# A Two-Helix Minibinder against a Flagellar Basal-Body/Hook Protein Domain from Spartinivicinus

The target is the flagellar basal-body/hook protein C-terminal domain-containing protein from Spartinivicinus.

Target sequence: MQVNSAFGAGLAGIQRGMQGLQASAETIAEANARDSFSMNKITEAIVDLKVNKHTVEASAKVIKAADENMGTLIDTLA

Starting binder sequence: MKKKKKKKKKKKRLKLLKKAKRAAEFALRNLQRYINNLIKSIHHHHHHHHKKEIVEILKEIAEFFEDLIKDLKELIKIIDDKIINIINA

Here is the predicted structure of the unmutated complex.
């Protein structure tokens, strides 16, 4: 039961992280397309990119850990 | 009874791993699309010396996305290896 929740949390984290990366990419593209430069807006988007990359990486680790726990439980059913 | 329970849990494990793989593959395709769009923007701006700072920022972001692509490819490989091991076990 908790292993299923950890898998779900990891998958949601990848999806949320990617949605955030998309939002930051669109912010940068919009600033670029308007032929304007806002260092504050670009800096905020870069910070958001770093946060969302961390979210994706952490979520991958959660998925790996959840799978390893499930594998161990299955192995003890021998 | 234990044999039946173990088989059911292995099927669930495979289903979850395949779901995780699909999520990582979708993320990978989106990042490749974001990089392609950034490359187009970099080419558009290389003719404007006043925008050199923007070009450097776009290059740094492209490198950031390429680094994340490498991480996702590694995750997909790890998941594939796990699936193969479960099937062959």
């Amino acid at each position: 039961m908790q292993v299923n929740s950890a898998f779900g949390a990891g998958l949601a984290g990848i999806q949320r992280g990617m949605q955030g990366l998309q939002a930051s990419a669109e912010t940068i593209a919009e600033a670029n397309a308007r032929d304007s430069f806002s260092m504050n807006k670009i800096t905020e988007a870069i910070v958001d990119l770093k946060v969302n990359k961390h979210t994706v990486e952490a979520s991958a680790k959660v998925i790996k850990a959840a799978d390893e726990n499930m594998g161990t439980l299955i192995d003890t059913l021998a | 009874m234990k044999k039946k329970k173990k088989k059911k849990k292995k099927k669930k494990r495979l289903k979850l791993l395949k779901k995780a793989k699909r999520a990582a593959e979708f993320a990978l395709r989106n990042l490749q699309r974001y990089i392609n769009n950034l490359i187009k923007s970099i080419h558009h701006h290389h003719h404007h010396h006043h925008k050199k700072e923007i070009v450097e920022i776009l290059k740094e972001i492209a490198e950031f996305f390429e680094d994340l692509i490498k991480d996702l490819k590694e995750l997909i490989k790890i998941i594939d290896d796990k699936i193969i091991n479960i099937i062959n076990a």

All structures here are computed models, and every stated effect on binding comes from a computational estimate of the interface, not from an experiment.

## The Asp67 and Asn32 ends of the interface

Step 1 combines R13Q and L16V, both in binder helix 1. In this model, the pair renders the binder far less sticky toward the target, so the parent sequence is kept. In the parent, Arg13 forms a salt bridge with target Asp67 and lies against Met70, Gly71 and Ile74, while Leu16 covers Phe7 and Met70. The variant has no dependable modelled pose, so its new contacts cannot be read. Glutamine carries no charge to pair with Asp67, which may contribute.

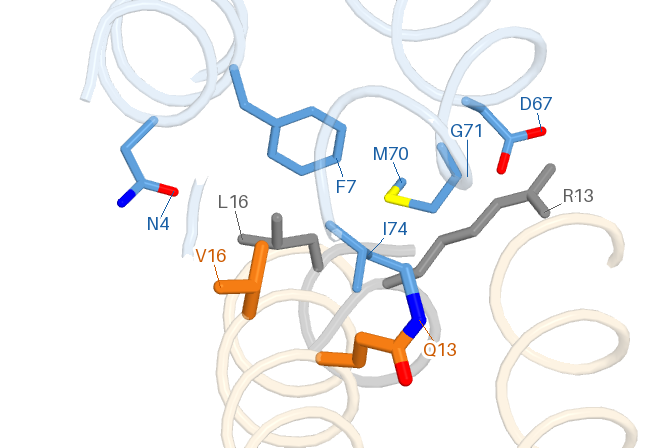
R13Q and L16V near target Asn4, Phe7, Asp67, Met70, Gly71 and Ile74, with the old side chains gray, the new ones orange and the target's residues blue. In every panel, a dashed line is a polar contact in that particular model; only those that persist from model to model count as bonds in the text.

Step 2 pairs H45N in helix 1 with F64R in helix 2. Relative to the parent sequence, these mutations are predicted to weaken the association with the target greatly, and neither is carried forward. Asn45 keeps the hydrogen bond that His45 makes to target Asn32. Phe64 sits on Leu49, Lys50 and Lys53, whereas Arg64 retains only Lys53. A likely factor is that arginine brings positive charge to a patch holding two target lysines. Small contact shifts also appear around binder residues 6, 10, 16 and 68.

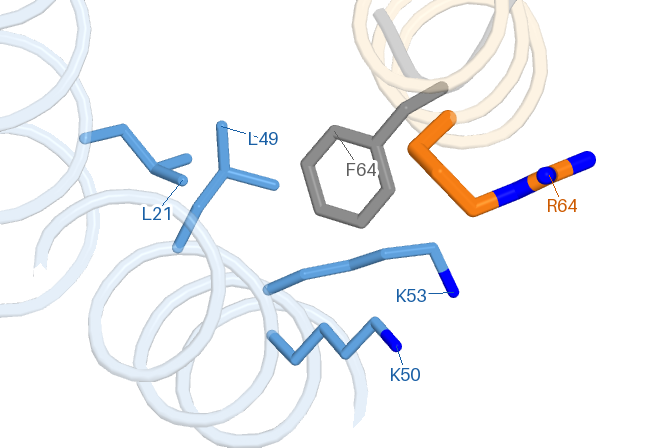
F64R near target Leu21, Leu49, Lys50 and Lys53.

## Around Met18, with both flanks

Step 3 introduces N30R and Y34M, both in helix 1. Together they count as a predicted upgrade to binding, and both enter the parent sequence. Asn30 only grazes target Met18, while Arg30 lies firmly against it. Tyr34 touches Gln22; Met34 reaches Leu21 as well. The longer side chain at 30 and the flexible, nonpolar one at 34 plausibly suit this largely uncharged stretch, though the two effects are not separated.

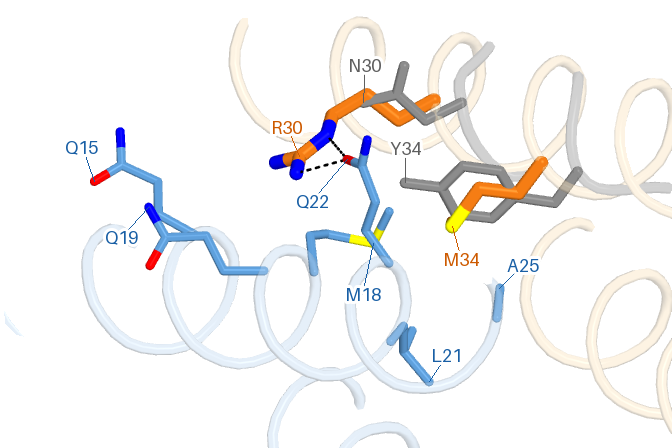
N30R and Y34M near target Gln15, Met18, Gln19, Leu21, Gln22 and Ala25.

Step 4 joins A27Q in helix 1 to L68I in helix 2. Applied to the parent sequence, the pair is predicted to disfavor binding strongly, and it is dropped. Ala27 rests on target Met18, and Leu68 on Lys53 and Val56. No trustworthy pose emerges for the variant, so the fate of these contacts is unknown. One possibility is that the larger, polar glutamine fits poorly where a small alanine meets Met18; L68I is the gentler change, but the step does not isolate either.

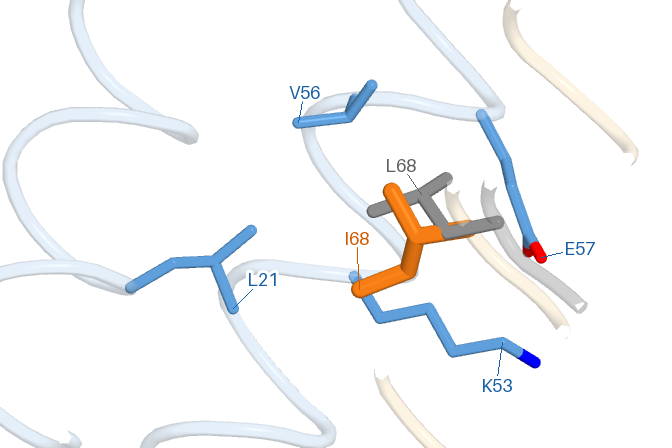
L68I near target Leu21, Lys53, Val56 and Glu57.

Step 5 combines K6V and R13H in helix 1. In this model, the pair renders the binder far less sticky toward the target, and the parent sequence stands. Lys6 lies along target Ile74 and Leu77, but Val6 has no lasting contact. His13 still hydrogen-bonds to Asp67 and touches Met70 and Ile74, yet the salt bridge made by Arg13 is gone. The loss of reach at 6 and of a full positive charge at 13 may both matter.

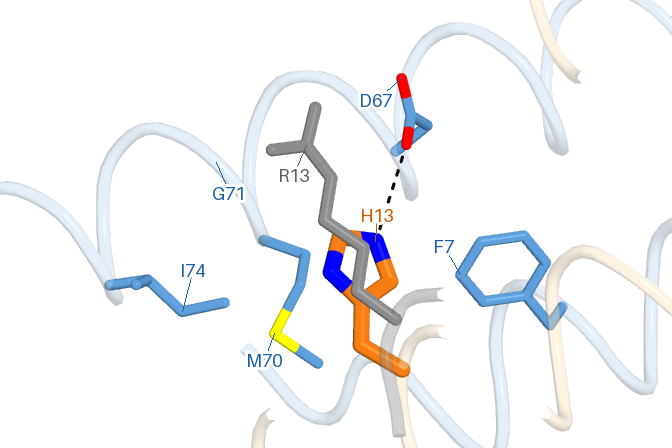
R13H near target Phe7, Asp67, Met70, Gly71 and Ile74.

Step 6 pairs K12I with R30I, again in helix 1. Relative to the parent sequence, the two mutations are predicted to weaken the association with the target greatly, so Lys12 and Arg30 remain. Lys12 has only a marginal contact with target Asn4, and Ile12 has none. Ile30 keeps Met18 and adds Gln22, so the local contacts do not explain the drop. Elsewhere, binder Lys6 and Lys10 lose their hold on Ile74.

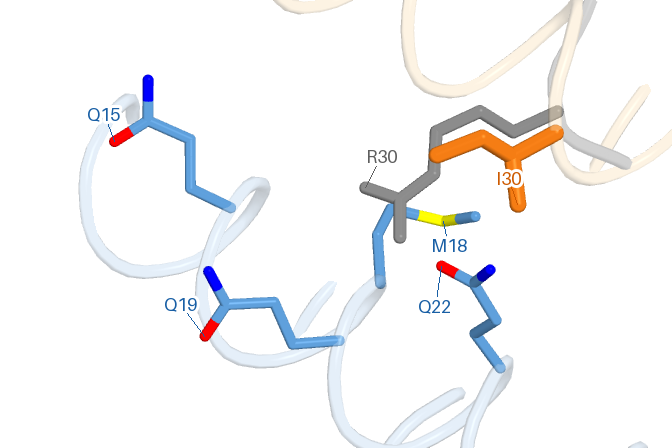
R30I near target Gln15, Met18, Gln19 and Gln22.

Step 7 brings in K19Q and L31E, both in helix 1. The pair amounts to a large predicted downgrade to binding and is not retained. Lys19 lies against target Leu11, and Leu31 against Met18. The model gives no reliable placement for the variant. Glutamate puts a charge where a nonpolar leucine meets nonpolar Met18, a plausible source of trouble, although K19Q is present too.

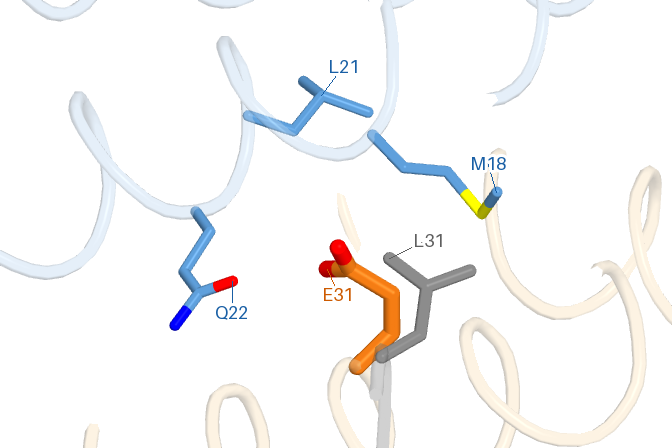
L31E near target Met18, Leu21 and Gln22.

## Helix 2 from Ile57 to Leu75, and Lys6

Step 8 combines F65L and L75V in helix 2. Applied to the parent sequence, these mutations are predicted to disfavor binding strongly, and both are rejected. Leu65 keeps the contact of Phe65 with target Leu49 and adds Leu21. Val75 keeps Ala60, loses Lys64 and gains Ile14 and Ile63. The whole pose shifts, however, and binder Lys6, Lys9 and Lys10 all come away from Ile74. Both replacements are smaller, so the helix may settle differently to fill the space.

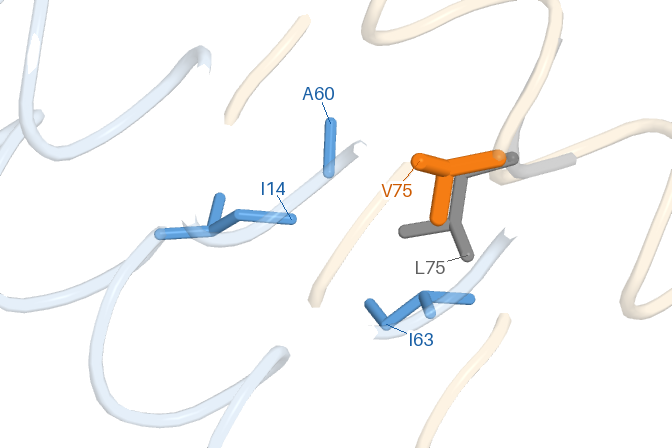
L75V near target Ile14, Ala60 and Ile63, with the old binder laid onto the new pose.

Step 9 pairs K6H in helix 1 with I57M in helix 2. In this model, the two render the binder far less sticky toward the target, leaving the parent sequence unchanged. His6 merely brushes target Ile74 and Ala78, where Lys6 sits well on Ile74 and Leu77. Met57 gives up Met39 but keeps Ile42 and gains Ile46. As with valine at this position, the shorter side chain at 6 probably lacks lysine's reach.

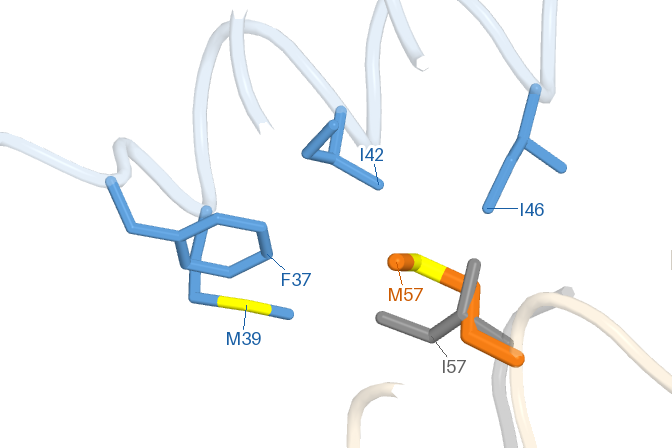
I57M near target Phe37, Met39, Ile42 and Ile46.

## Helix 1 from Leu17 to Ser41, and facing helix 2 residues

Step 10 introduces L17A and L38E, both in helix 1. Relative to the parent sequence, the pair is predicted to weaken the association with the target greatly, and it goes no further. Leu17 touches target Asp67, while Leu38 has no stable target contact. The variant's pose is too uncertain to interpret. Because Leu38 does not meet the target, any harm from glutamate there might come through the binder itself, but the contacts cannot show this.

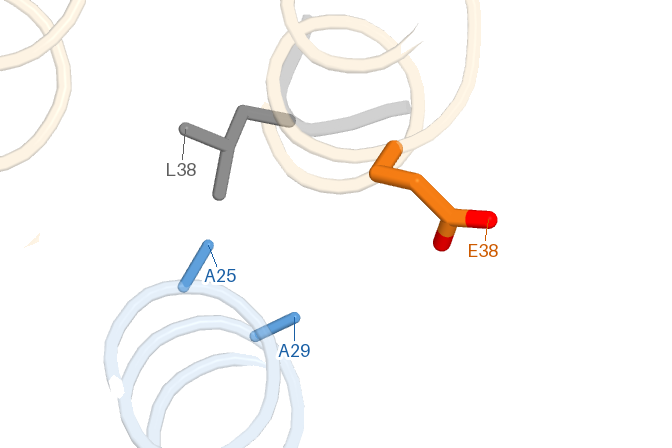
L38E near target Ala25 and Ala29, with the variant laid onto the earlier design's pose.

Step 11 joins L31Y in helix 1 to E53L in helix 2. Together they represent a large predicted downgrade to binding, so neither is adopted. Leu31 contacts target Met18; Glu53 has no steady contact with the target. Again the modelled pose is not dependable. Tyrosine is bulkier than leucine and carries a polar hydroxyl, which may not suit the space beside Met18.

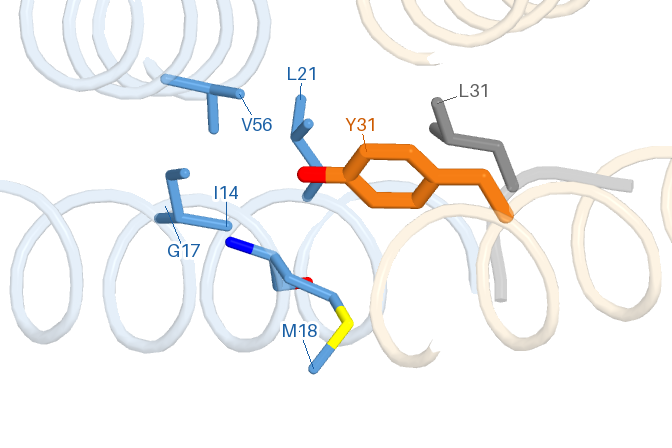
L31Y near target Ile14, Gly17, Met18, Leu21 and Val56.

Step 12 combines L17G and M34L in helix 1. Applied to the parent sequence, the mutations are predicted to disfavor binding strongly, and Leu17 and Met34 stay. Leu17 touches target Asp67, and Met34 covers Leu21 and Gln22. No firm pose is available for comparison. Glycine removes the side chain at 17 and tends to loosen helices, so it is the likelier culprit, but M34L is not tested alone.

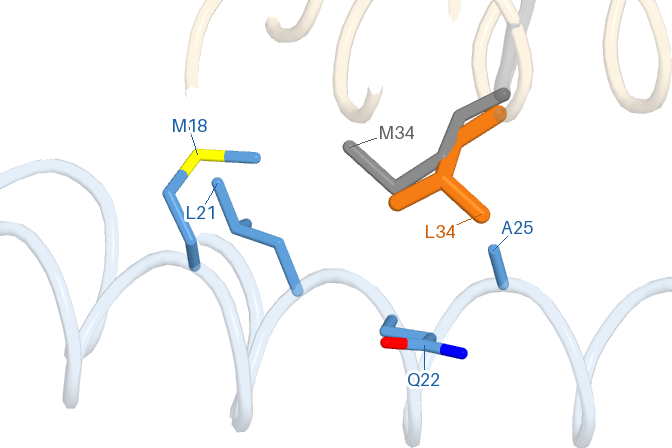
M34L near target Met18, Leu21, Gln22 and Ala25.

Step 13 pairs S41Y in helix 1 with I61F in helix 2. In this model, the pair renders the binder far less sticky toward the target, and the parent sequence persists. Ser41 makes slight contact with target Ala29 and Asn32, while Ile61 sits on Ile28 and Leu49. The new arrangement cannot be modelled with confidence. Both replacements are larger aromatics, so crowding is a reasonable suspicion.

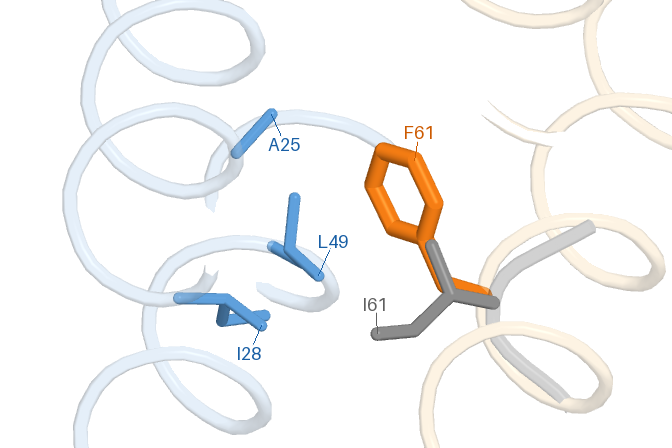
I61F near target Ala25, Ile28 and Leu49.

## The Lys64 to Ile74 end

Step 14 brings together K19R in helix 1 and I78R in helix 2. Relative to the parent sequence, they are predicted to weaken the association with the target greatly, and both are discarded. Lys19 meets target Leu11, and Ile78 meets Lys64. The variant lacks a credible pose. Arg78 would place a positive charge near positively charged Lys64, so repulsion may contribute.

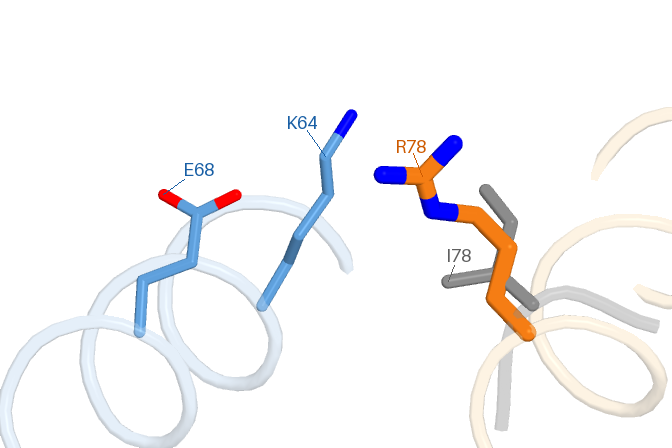
I78R near target Lys64 and Glu68.

Step 15 introduces K12Q and R13F in helix 1. The pair is a large predicted downgrade to binding, and the parent sequence is retained. Lys12 only skims target Asn4, whereas Arg13 forms the salt bridge with Asp67 and lies on Met70 and Ile74. The new contacts are unresolved. Phenylalanine could still offer nonpolar surface, but it cannot replace the charge that pairs with Asp67.

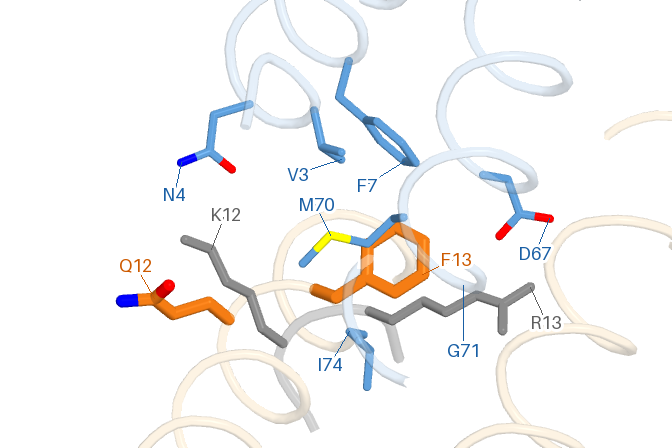
K12Q and R13F near target Val3, Asn4, Phe7, Asp67, Met70, Gly71 and Ile74.

Step 16 pairs K10Y in helix 1 with I78K in helix 2. Applied to the parent sequence, these mutations are predicted to disfavor binding strongly, so they are set aside. Tyr10 keeps the contact that Lys10 makes with target Ile74. Ile78, by contrast, rests on Lys64, and Lys78 brings a like charge close to it. That repulsion is a plausible cause, consistent with arginine at the same position.

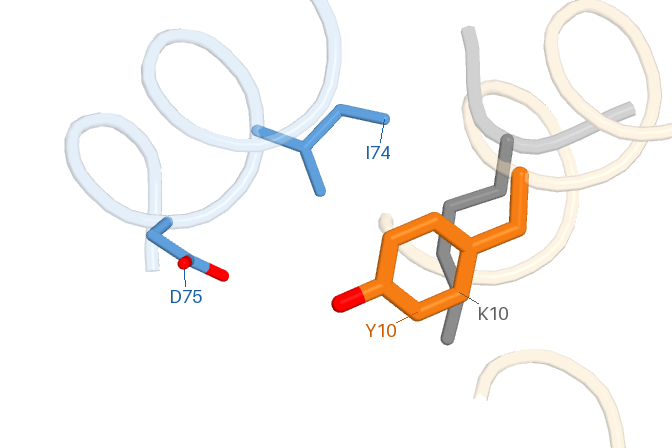
K10Y near target Ile74 and Asp75.

## From Leu11 and Lys64 to Phe37

Step 17 combines A23V in helix 1 with K82R in helix 2. In this model, the pair renders the binder stickier toward the target, and both mutations join the parent sequence. Ala23 barely meets target Leu11 and Ile14; Val23 covers both and adds Gln15. Arg82 keeps lysine's salt bridge with Asp67, and its side chain also hydrogen-bonds to the backbone of Lys64. Extra nonpolar surface at 23 and the added hydrogen bond at 82 both fit the gain, whose shares remain unknown.

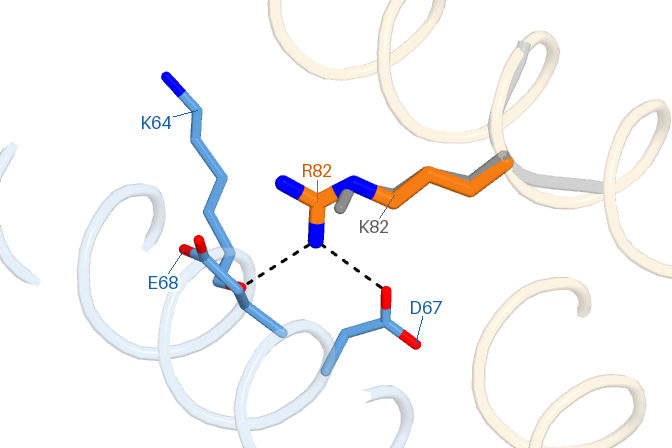
K82R near target Lys64, Asp67 and Glu68.

Step 18 pairs K9R in helix 1 with I54M in helix 2. Relative to the parent sequence, the two are predicted to leave the association with the target about the same, and they are not carried forward. Arg9 keeps target Ile74 but loses Leu77. Met54 keeps Asn32 and Phe37 and adds Ile42, while binder Ile57 loses Met39. These small gains and losses may roughly cancel, as both replacements preserve the general character of the side chain.

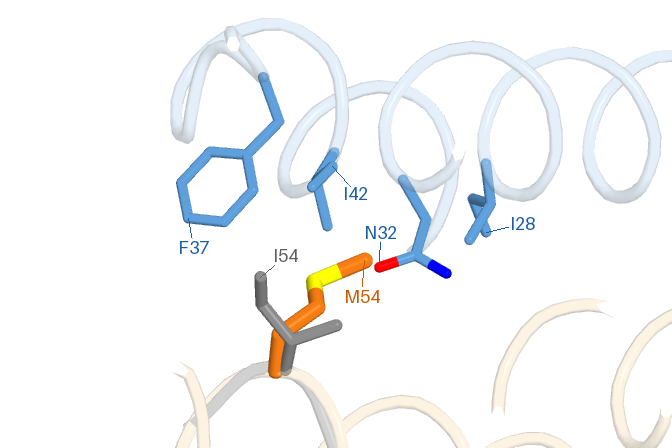
I54M near target Ile28, Asn32, Phe37 and Ile42.

The overall best is therefore the parent sequence from step 17, carrying A23V, N30R, Y34M and K82R. It is predicted to bind far better than the starting binder.

Final binder sequence: MKKKKKKKKKKKRLKLLKKAKRVAEFALRRLQRMINNLIKSIHHHHHHHHKKEIVEILKEIAEFFEDLIKDLKELIKIIDDRIINIINA

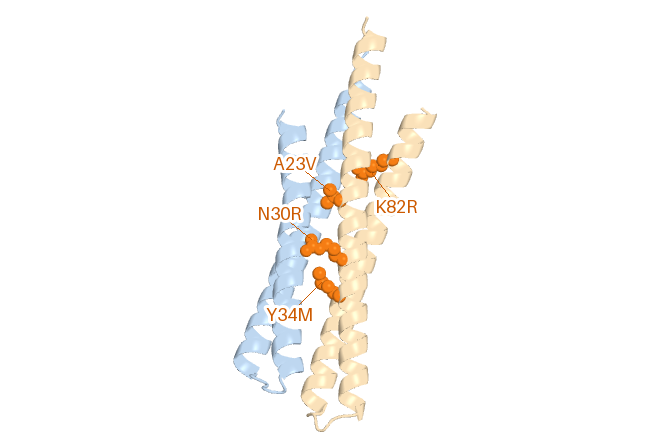
The whole final complex, with the target pale blue, the binder pale orange and the side chains that differ from the start shown as orange spheres.

## What this target wants from a binder

The predictions favor positive charge facing target Asp67. Arg13 and Arg82 supply it, and all three replacements at 13 accompany large predicted losses, though never alone. Near Ile74 and Leu77, they favor long side chains at 6, 9 and 10: valine and histidine at 6 lose contact, while arginine at 9 appears tolerable.

Along helix 1, the models favor valine at 23 against Leu11 and Ile14, a small residue at 27, arginine at 30, leucine at 31 and methionine at 34 around Met18 and Gln22. Leucine at 17 also seems worth keeping, since alanine and glycine both appear in losing pairs.

Along helix 2, they favor nonpolar residues at 54, 57, 61, 64, 65, 68, 75 and 78, spanning Phe37 to Lys64. Methionine at 54 seems acceptable. The clearest caution is against positive charge at 78, beside Lys64, and probably at 64, beside Lys50 and Lys53. Acid at 31 and added bulk at 61 also look risky. Because every step changes two residues, these remain leanings, not isolated effects.